Researcher: The target is HrpF from Enterobacterales: MSSDPIQRRLIQEVVSTQNSMASVAQQDAGQPYDIGDMYAFNFALQDVANANWANSQYTQYKYGISKAIINAIN

The starting design is an 83-residue minibinder: SIEQVINYLEALDIQSKKLPGPLSSVLSSAFSAISKELPNLIAAADDDDDEEKEEKAMAKIAKLQMAATKAFQKELEKEEKKQ

Predicted structure:
């Protein structure tokens, strides 16, 4: 849906949050864990979850409108 | 969408290996729960005429992701109090 600016922004946020999560998760494995780093990791996970949810809800909303219009054709 | 879920599971796996018992257990439980939903997402993605079905599967996974972050937050707060 490249012509839908709302959906494009939501997809961009999904990609951005995925990249941030991957970066945080790839921290030096040789280092002991740090509680602050784990809070940062959890924030990255929250961002992914929120972006996925928003995109899925927007897409379902758009589909619901299209289906309602098709069904209402009289 | 499938690739995004696989990347999320990989991130959980990486971090769970570094963590002490309760923190690792929360991430492992999230990994298991989300892994069980992955076949549903794959099946929905194979259905050419039902984009809504795929996004409903993603919404379910997103809810599991949200639940995981809440559980992990609670365990982090417990661990912080011990330190």
């Amino acid at each position: 849906m490249s012509s839908d600016p709302i959906q494009r922004r939501l997809i961009q946020e999904v990609v951005s949050t995925q990249n941030s999560m991957a970066s945080v998760a790839q921290q030096d494995a040789g280092q002991p864990y740090d509680i602050g780093d784990m809070y940062a990791f959890n924030f990255a996970l929250q961002d992914v979850a929120n972006a996925n949810w928003a995109n899925s809800q927007y897409t379902q909303y758009k589909y619901g409108i299209s289906k309602a219009i098709i069904n209402a054709i009289n | 969408s499938i690739e995004q879920v696989i990347n999320y599971l990989e991130a959980l796996d990486i971090q769970s290996k570094k963590l002490p018992g309760p923190l690792s257990s929360v991430l492992s439980s999230a990994f298991s729960a989300i892994s069980k939903e992955l076949p549903n997402l794959i099946a929905a993605a194979d259905d050419d005429d039902d984009e809504e079905k795929e996004e409903k599967a993603m919404a379910k996974i997103a809810k599991l992701q949200m639940a995981a972050t809440k559980a992990f937050q609670k365990e982090l707060e417990k661990e912080e109090k011990k330190q």

How does it sit?

Modeller: Its first helix lies against target Met21, Ala25 and Phe41, and the following loop meets target Tyr33. Its third helix runs along the target from Tyr63, past Trp53 and Asn42, to Ile35. All structures and binding effects here come from computation, not measurement.

Researcher: Binder Gln15, in helix 1, touches target Phe41 and hydrogen-bonds to Ala25's backbone. In helix 3, Glu55 meets target Thr59 and Gln60, and Leu76 meets target Ile35, Met38 and Tyr39. Does Gln15Met+Glu55Val+Leu76Ile improve, impair or maintain binding?

Modeller: It likely improves binding, and becomes the current lead. Met15 lies against target Ala25 and Phe41, Val55 adds target Tyr63, and Ile76 meets target Met38 and Asn42. Nonpolar side chains may suit those aromatic rings, though no edit can be credited alone.

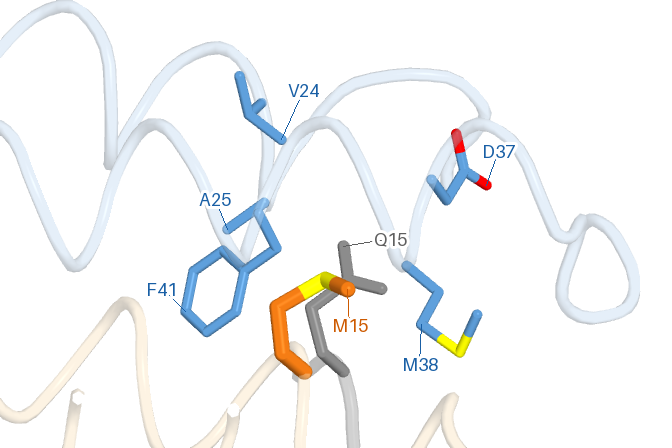
Gln15Met (old side chain gray, new orange) among target Val24, Ala25, Met38 and Phe41 (blue). Each close-up shows one of several predicted models, with close polar atoms joined by dashes; the description keeps to bonds found in a majority of the models.

Researcher: Lys63, in binder helix 3, rests against target Trp53. Is Lys63Leu neutral for binding?

Modeller: Yes, it is predicted to be neutral, and is not kept. Leucine touches the same ring, perhaps substituting for lysine's hydrocarbon stem.

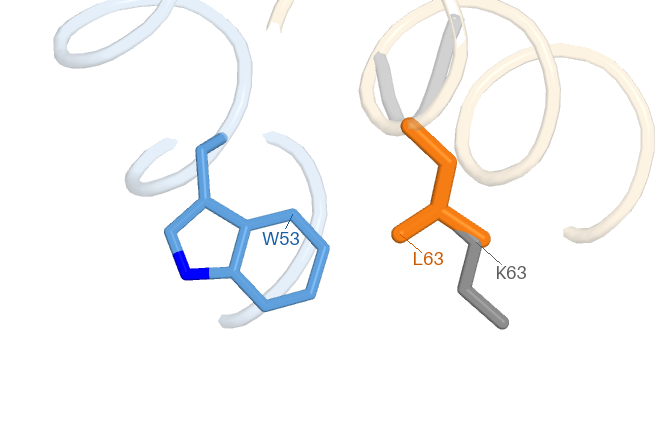
Lys63Leu beside target Trp53.

Researcher: Binder Tyr8 touches target Gln18, Met21, Leu45 and Val48, Thr69 meets target Leu45 and Gln46, and Glu80 hydrogen-bonds to target Tyr39. Is Tyr8Leu+Thr69Ile+Glu80Gln better or worse than the current lead?

Modeller: Worse, by prediction. Ile69 and Gln80 keep those partners, but Leu8 reaches only target Met21. Losing the ring's broad hydrophobic coverage is a plausible cause.

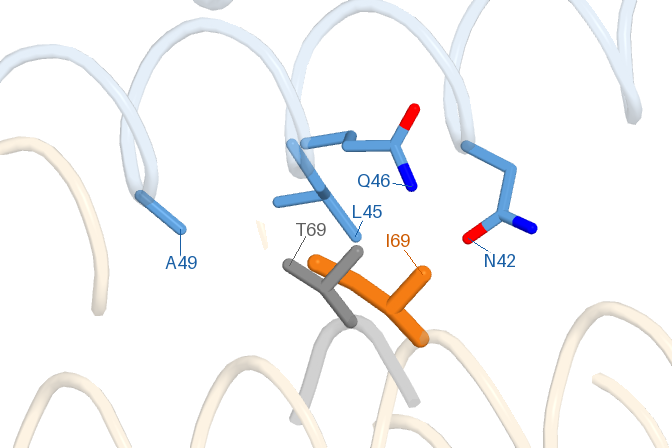
Thr69Ile near target Asn42, Leu45 and Gln46.

Researcher: Ala59, in binder helix 3, only grazes target Ser56 and Gln60. True or false: Ala59Ser strengthens binding.

Modeller: False; predicted binding is essentially unchanged, so alanine stays. Serine hydrogen-bonds to target Gln60, which may merely replace bonds to water.

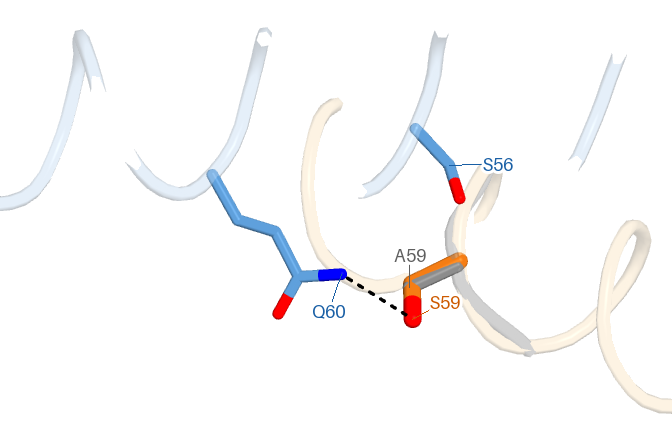
Ala59Ser beside target Ser56 and Gln60.

Researcher: Binder Met15 touches target Ala25 and Phe41. Along helix 3, Met66 meets target Ala49 and Trp53, Thr69 target Leu45 and Gln46, and Ile76 target Met38 and Asn42. What is your estimate for Met15Glu+Met66Pro+Thr69Ser+Ile76Leu?

Modeller: It likely impairs binding severely. The mutant cannot be placed reliably, so its contacts are unknown. A charge against target Phe41 and a mid-helix proline are both suspects.

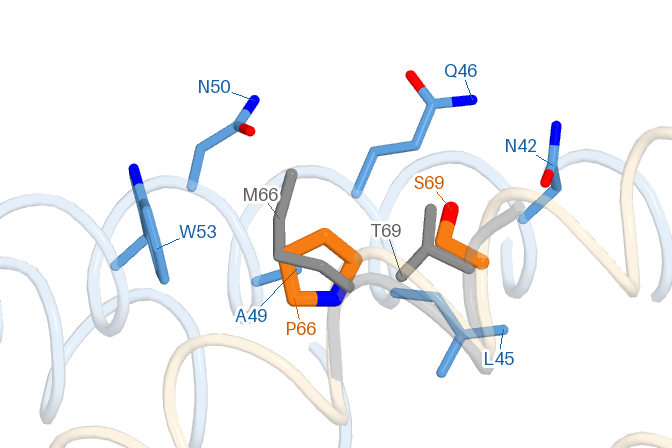
Thr69Ser and Met66Pro, laid onto the earlier pose, near target Leu45, Gln46, Ala49 and Trp53.

Researcher: Leu12, in binder helix 1, sits against target Met21 and Phe41. Is Leu12Lys a neutral change?

Modeller: No, it is predicted to be highly detrimental. No dependable complex emerges, probably because burying a charge in this hydrophobic patch is costly.

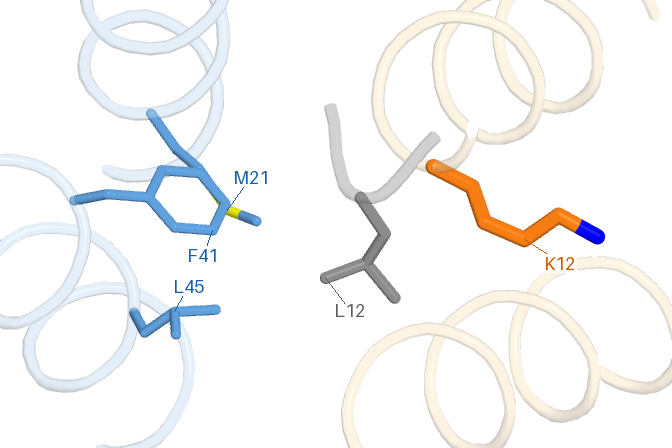
Leu12Lys, superimposed on the earlier pose, near target Met21, Phe41 and Leu45.

Researcher: In binder helix 1, Ala11, Leu12 and Met15 together cover target Met21, Ala25 and Phe41, while Lys18 bonds to target Gln27's backbone and forms a salt bridge with Asp37. Does Ala11Leu+Leu12Trp+Met15Ile+Lys18Phe bind better or worse?

Modeller: Far worse, as modelled. Leu11 meets target Ala22, Trp12 shifts to target Leu45, Ile15 adds target Tyr33, and Phe18 touches target Gly30 and Gln31. Losing lysine's polar bonds and leucine's fit may outweigh the new packing.

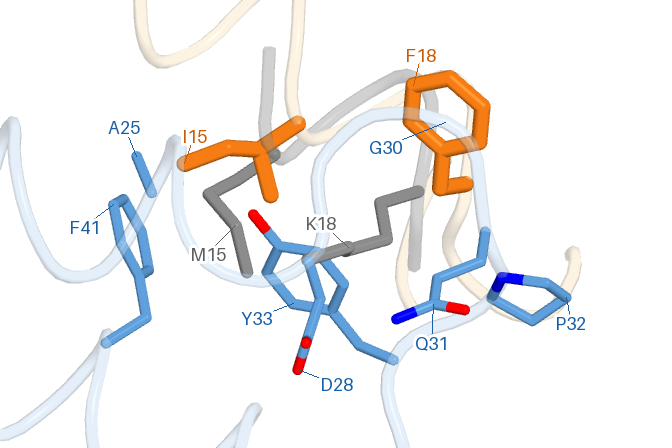
Lys18Phe and Met15Ile near target Ala25, Gly30, Gln31, Tyr33 and Phe41.

Researcher: Binder Met15 and Lys18 sit as before, loop residue Leu19 touches target Tyr33, and Phe72 covers target Phe41, Asn42 and Leu45. True or false: Met15Trp+Lys18Ile+Leu19Tyr+Phe72Val strengthens binding.

Modeller: False; computed binding gets much weaker. Trp15 adds target Asp28 and Tyr19 adds target Met38, but Ile18 meets only target Ala29, and Val72 only target Asn42. The lost polar bonds and aromatic packing could both matter.

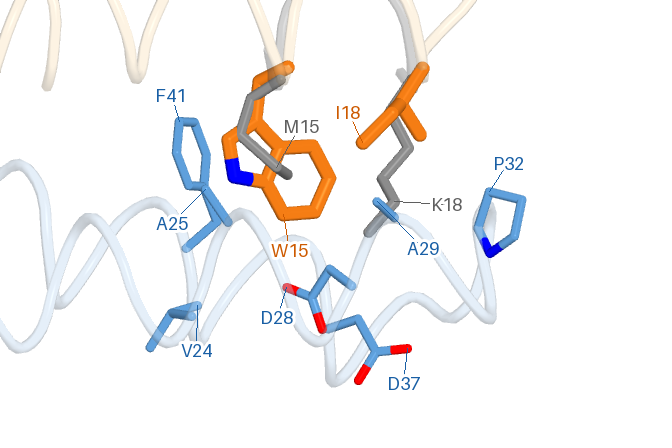
Lys18Ile and Met15Trp near target Ala25, Asp28, Ala29, Asp37 and Phe41.

Researcher: Ala11, in binder helix 1, touches target Met21. Would Ala11Asn improve, impair or maintain binding?

Modeller: It likely improves binding, and this mutant becomes the current lead. Asn11 touches target Met21, Ala22 and Ala25 and hydrogen-bonds to Gln26. It seems to fill spare room while offering its amide to a polar partner.

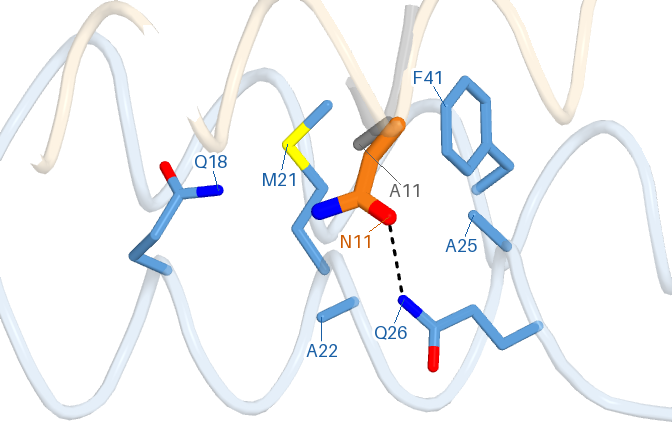
Ala11Asn among target Met21, Ala22, Ala25 and Gln26.

Researcher: Binder Gln4 touches target Val14 and Gln18, and Leu19 target Tyr33 and Met38. Binder Ala62 meets target Asn52 and, like Lys63, target Trp53. Is Gln4Leu+Leu19Ala+Ala62Pro+Lys63Leu neutral?

Modeller: No, it is predicted to be beneficial, and all four edits join the current lead. Leu4 keeps target Gln18, Ala19 keeps target Met38, Pro62 keeps both partners, and Leu63 just brushes target Trp53. Binder Asn7 and Thr69 gain hydrogen bonds, so the helices may settle differently, but the edited residues' contacts don't explain the gain.

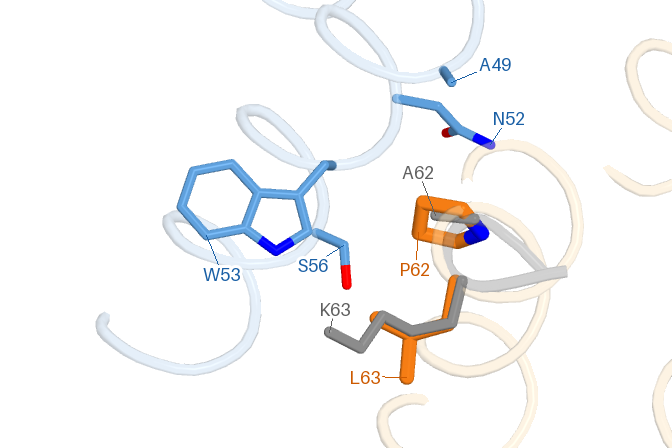
Ala62Pro and Lys63Leu beside target Asn52 and Trp53.

Researcher: Binder Tyr8 covers target Met21, Leu45 and Val48, and Lys18 now bonds to target Ala25, Gln27 and Tyr33. Pro20 grazes target Met38, and Pro62 meets target Asn52 and Trp53. Is Tyr8Val+Lys18Tyr+Pro20Gly+Pro62Val better or worse?

Modeller: Far worse in the prediction, with no trustworthy placement. Shrinking Tyr8, replacing Lys18 and loosening the loop with glycine could each contribute.

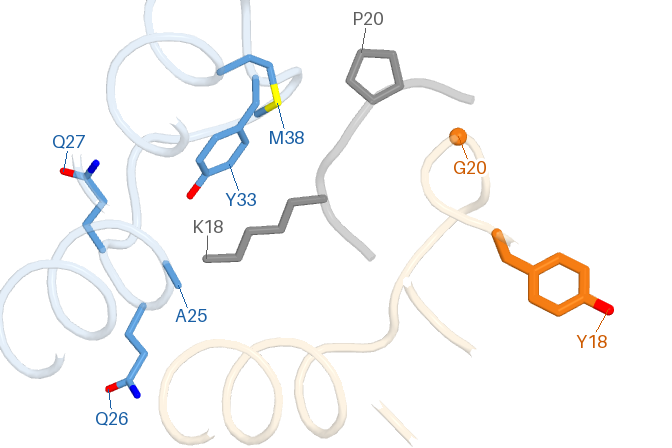
Lys18Tyr and Pro20Gly, laid onto the earlier pose, near target Ala25, Gln27, Tyr33 and Met38.

Researcher: Binder Leu4 meets target Gln18, and Ile14 target Ala25 and Gln26. Glu79 skims target Ile35, and Glu80 touches target Ile35 and Tyr39. True or false: Leu4Ile+Ile14Val+Glu79Asp+Glu80His strengthens binding.

Modeller: False; binding is expected to weaken. Ile4 reaches target Val14, Asp79 meets target Ile35, and His80 still bonds to target Tyr39. However, Val14 and Asn11 both lose target Gln26, which may explain the decline.

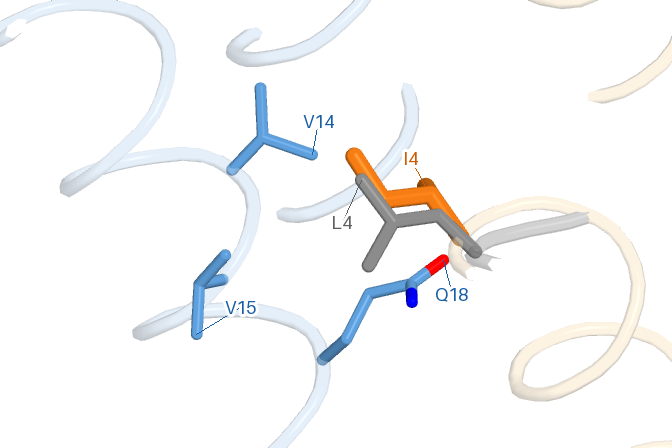
Leu4Ile beside target Val14, Val15 and Gln18.

Researcher: Binder Asn7 hydrogen-bonds to target Gln18, Met15 covers target Val24, Ala25 and Phe41, and Glu77 scarcely reaches target Tyr39. What would Asn7Pro+Met15Gly+Glu77Leu do to binding?

Modeller: It likely impairs it greatly, and the binder's position becomes uncertain. Proline and glycine may destabilize helix 1, and glycine leaves no side chain for the hydrophobic patch.

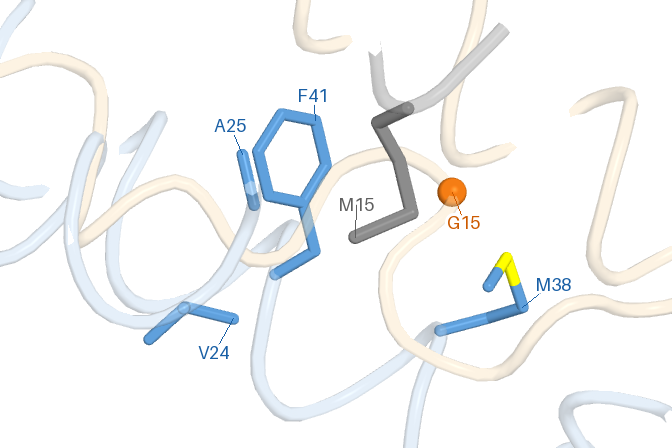
Met15Gly, superimposed on the earlier pose, near target Val24, Ala25 and Phe41.

Researcher: Binder Leu4 touches target Gln18, Val55 meets target Gln60 and Tyr63, and Thr69 bonds to target Asn42. Is Leu4Ser+Val55Gln+Thr69Asn neutral?

Modeller: No, it is predicted to be detrimental. Ser4 and Asn69 hydrogen-bond to the same partners, but Gln55 keeps only target Tyr63, and binder Asn7 and Asn11 lose their hydrogen bonds. Reduced packing may loosen the fit.

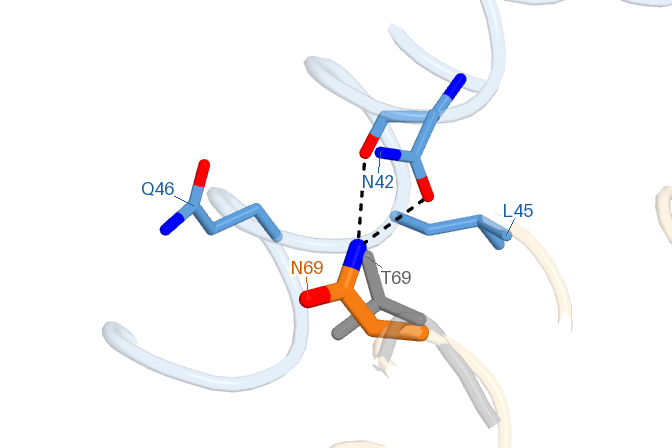
Thr69Asn near target Asn42, Leu45 and Gln46.

Researcher: Binder Met15 covers target Val24, Ala25 and Phe41, Pro62 target Asn52 and Trp53, and Thr69 target Asn42 and Gln46. Does Met15Gln+Pro62Thr+Thr69Pro leave binding better or worse?

Modeller: Much worse, as computed, with no credible arrangement of the pair. The starting design accommodates Gln15, so I suspect Pro69, which removes a hydroxyl and may distort helix 3.

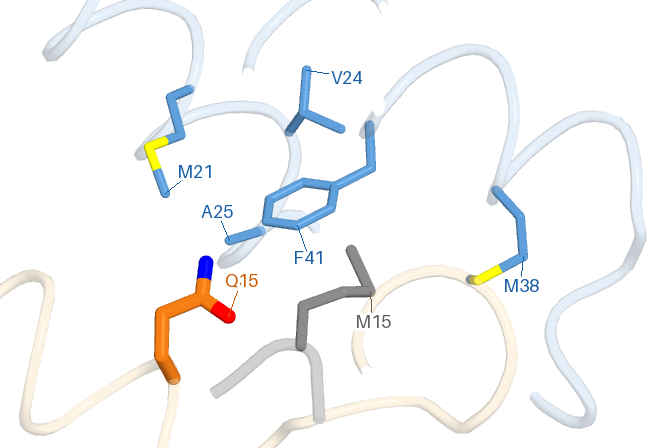
Met15Gln, laid onto the earlier pose, near target Val24, Ala25 and Phe41.

Researcher: Binder Lys18 bonds to target Ala25, Gln27 and Tyr33, Leu23 in helix 2 touches target Met38, and Gln73 bonds to target Asn42. True or false: Lys18Arg+Leu23Arg+Gln73Arg strengthens binding.

Modeller: False; predicted binding falls sharply, and no contacts can be assigned with confidence. Bulky, charged arginines may fit poorly, especially against hydrophobic target Met38.

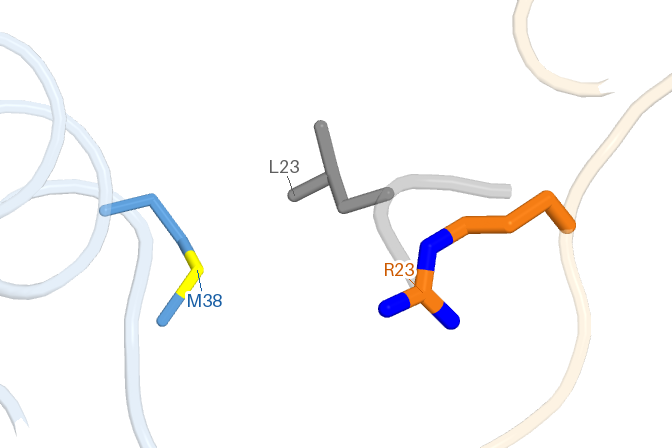
Leu23Arg, superimposed on the earlier pose, beside target Met38.

Researcher: Which design comes out best?

Modeller: The one carrying Gln4Leu+Ala11Asn+Gln15Met+Leu19Ala+Glu55Val+Ala62Pro+Lys63Leu+Leu76Ile. It is predicted to bind far better than the start, with a confidently modelled interface.

Its sequence is: SIELVINYLENLDIMSKKAPGPLSSVLSSAFSAISKELPNLIAAADDDDDEEKEVKAMAKIPLLQMAATKAFQKEIEKEEKKQ

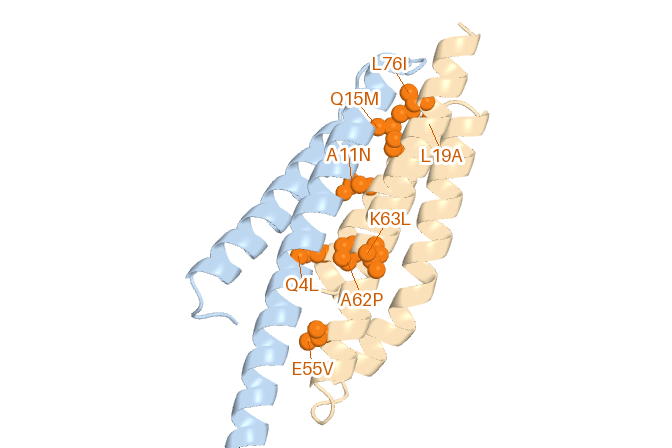
The final complex, with the target pale blue, the binder pale orange and side chains changed from the start as orange spheres.

Researcher: What does this target want from a binder?

Modeller: The predictions favor hydrophobic cover over target Met21, Ala25, Phe41 and Leu45, supplied by binder Tyr8, Leu12, Met15 and Phe72. Around that patch they favor polar partners: Asn11 for target Gln26, Lys18 for the target loop at Gln27 and Tyr33, and Thr69 and Gln73 for target Asn42. Binder Val55, Pro62, Met66 and Ile76 extend the nonpolar packing along helix 3.

Single edits give the firmest guidance, favoring asparagine over alanine at binder position 11 and leucine over lysine at 12, with some freedom at 59 and 63. Less certainly, combined edits argue against shrinking the aromatics at 8 and 72, replacing Lys18, or putting charge at 15 or 23. Proline is accommodated at 62, but the predictions favor keeping it out of 7, 66 and 69, and glycine out of 15.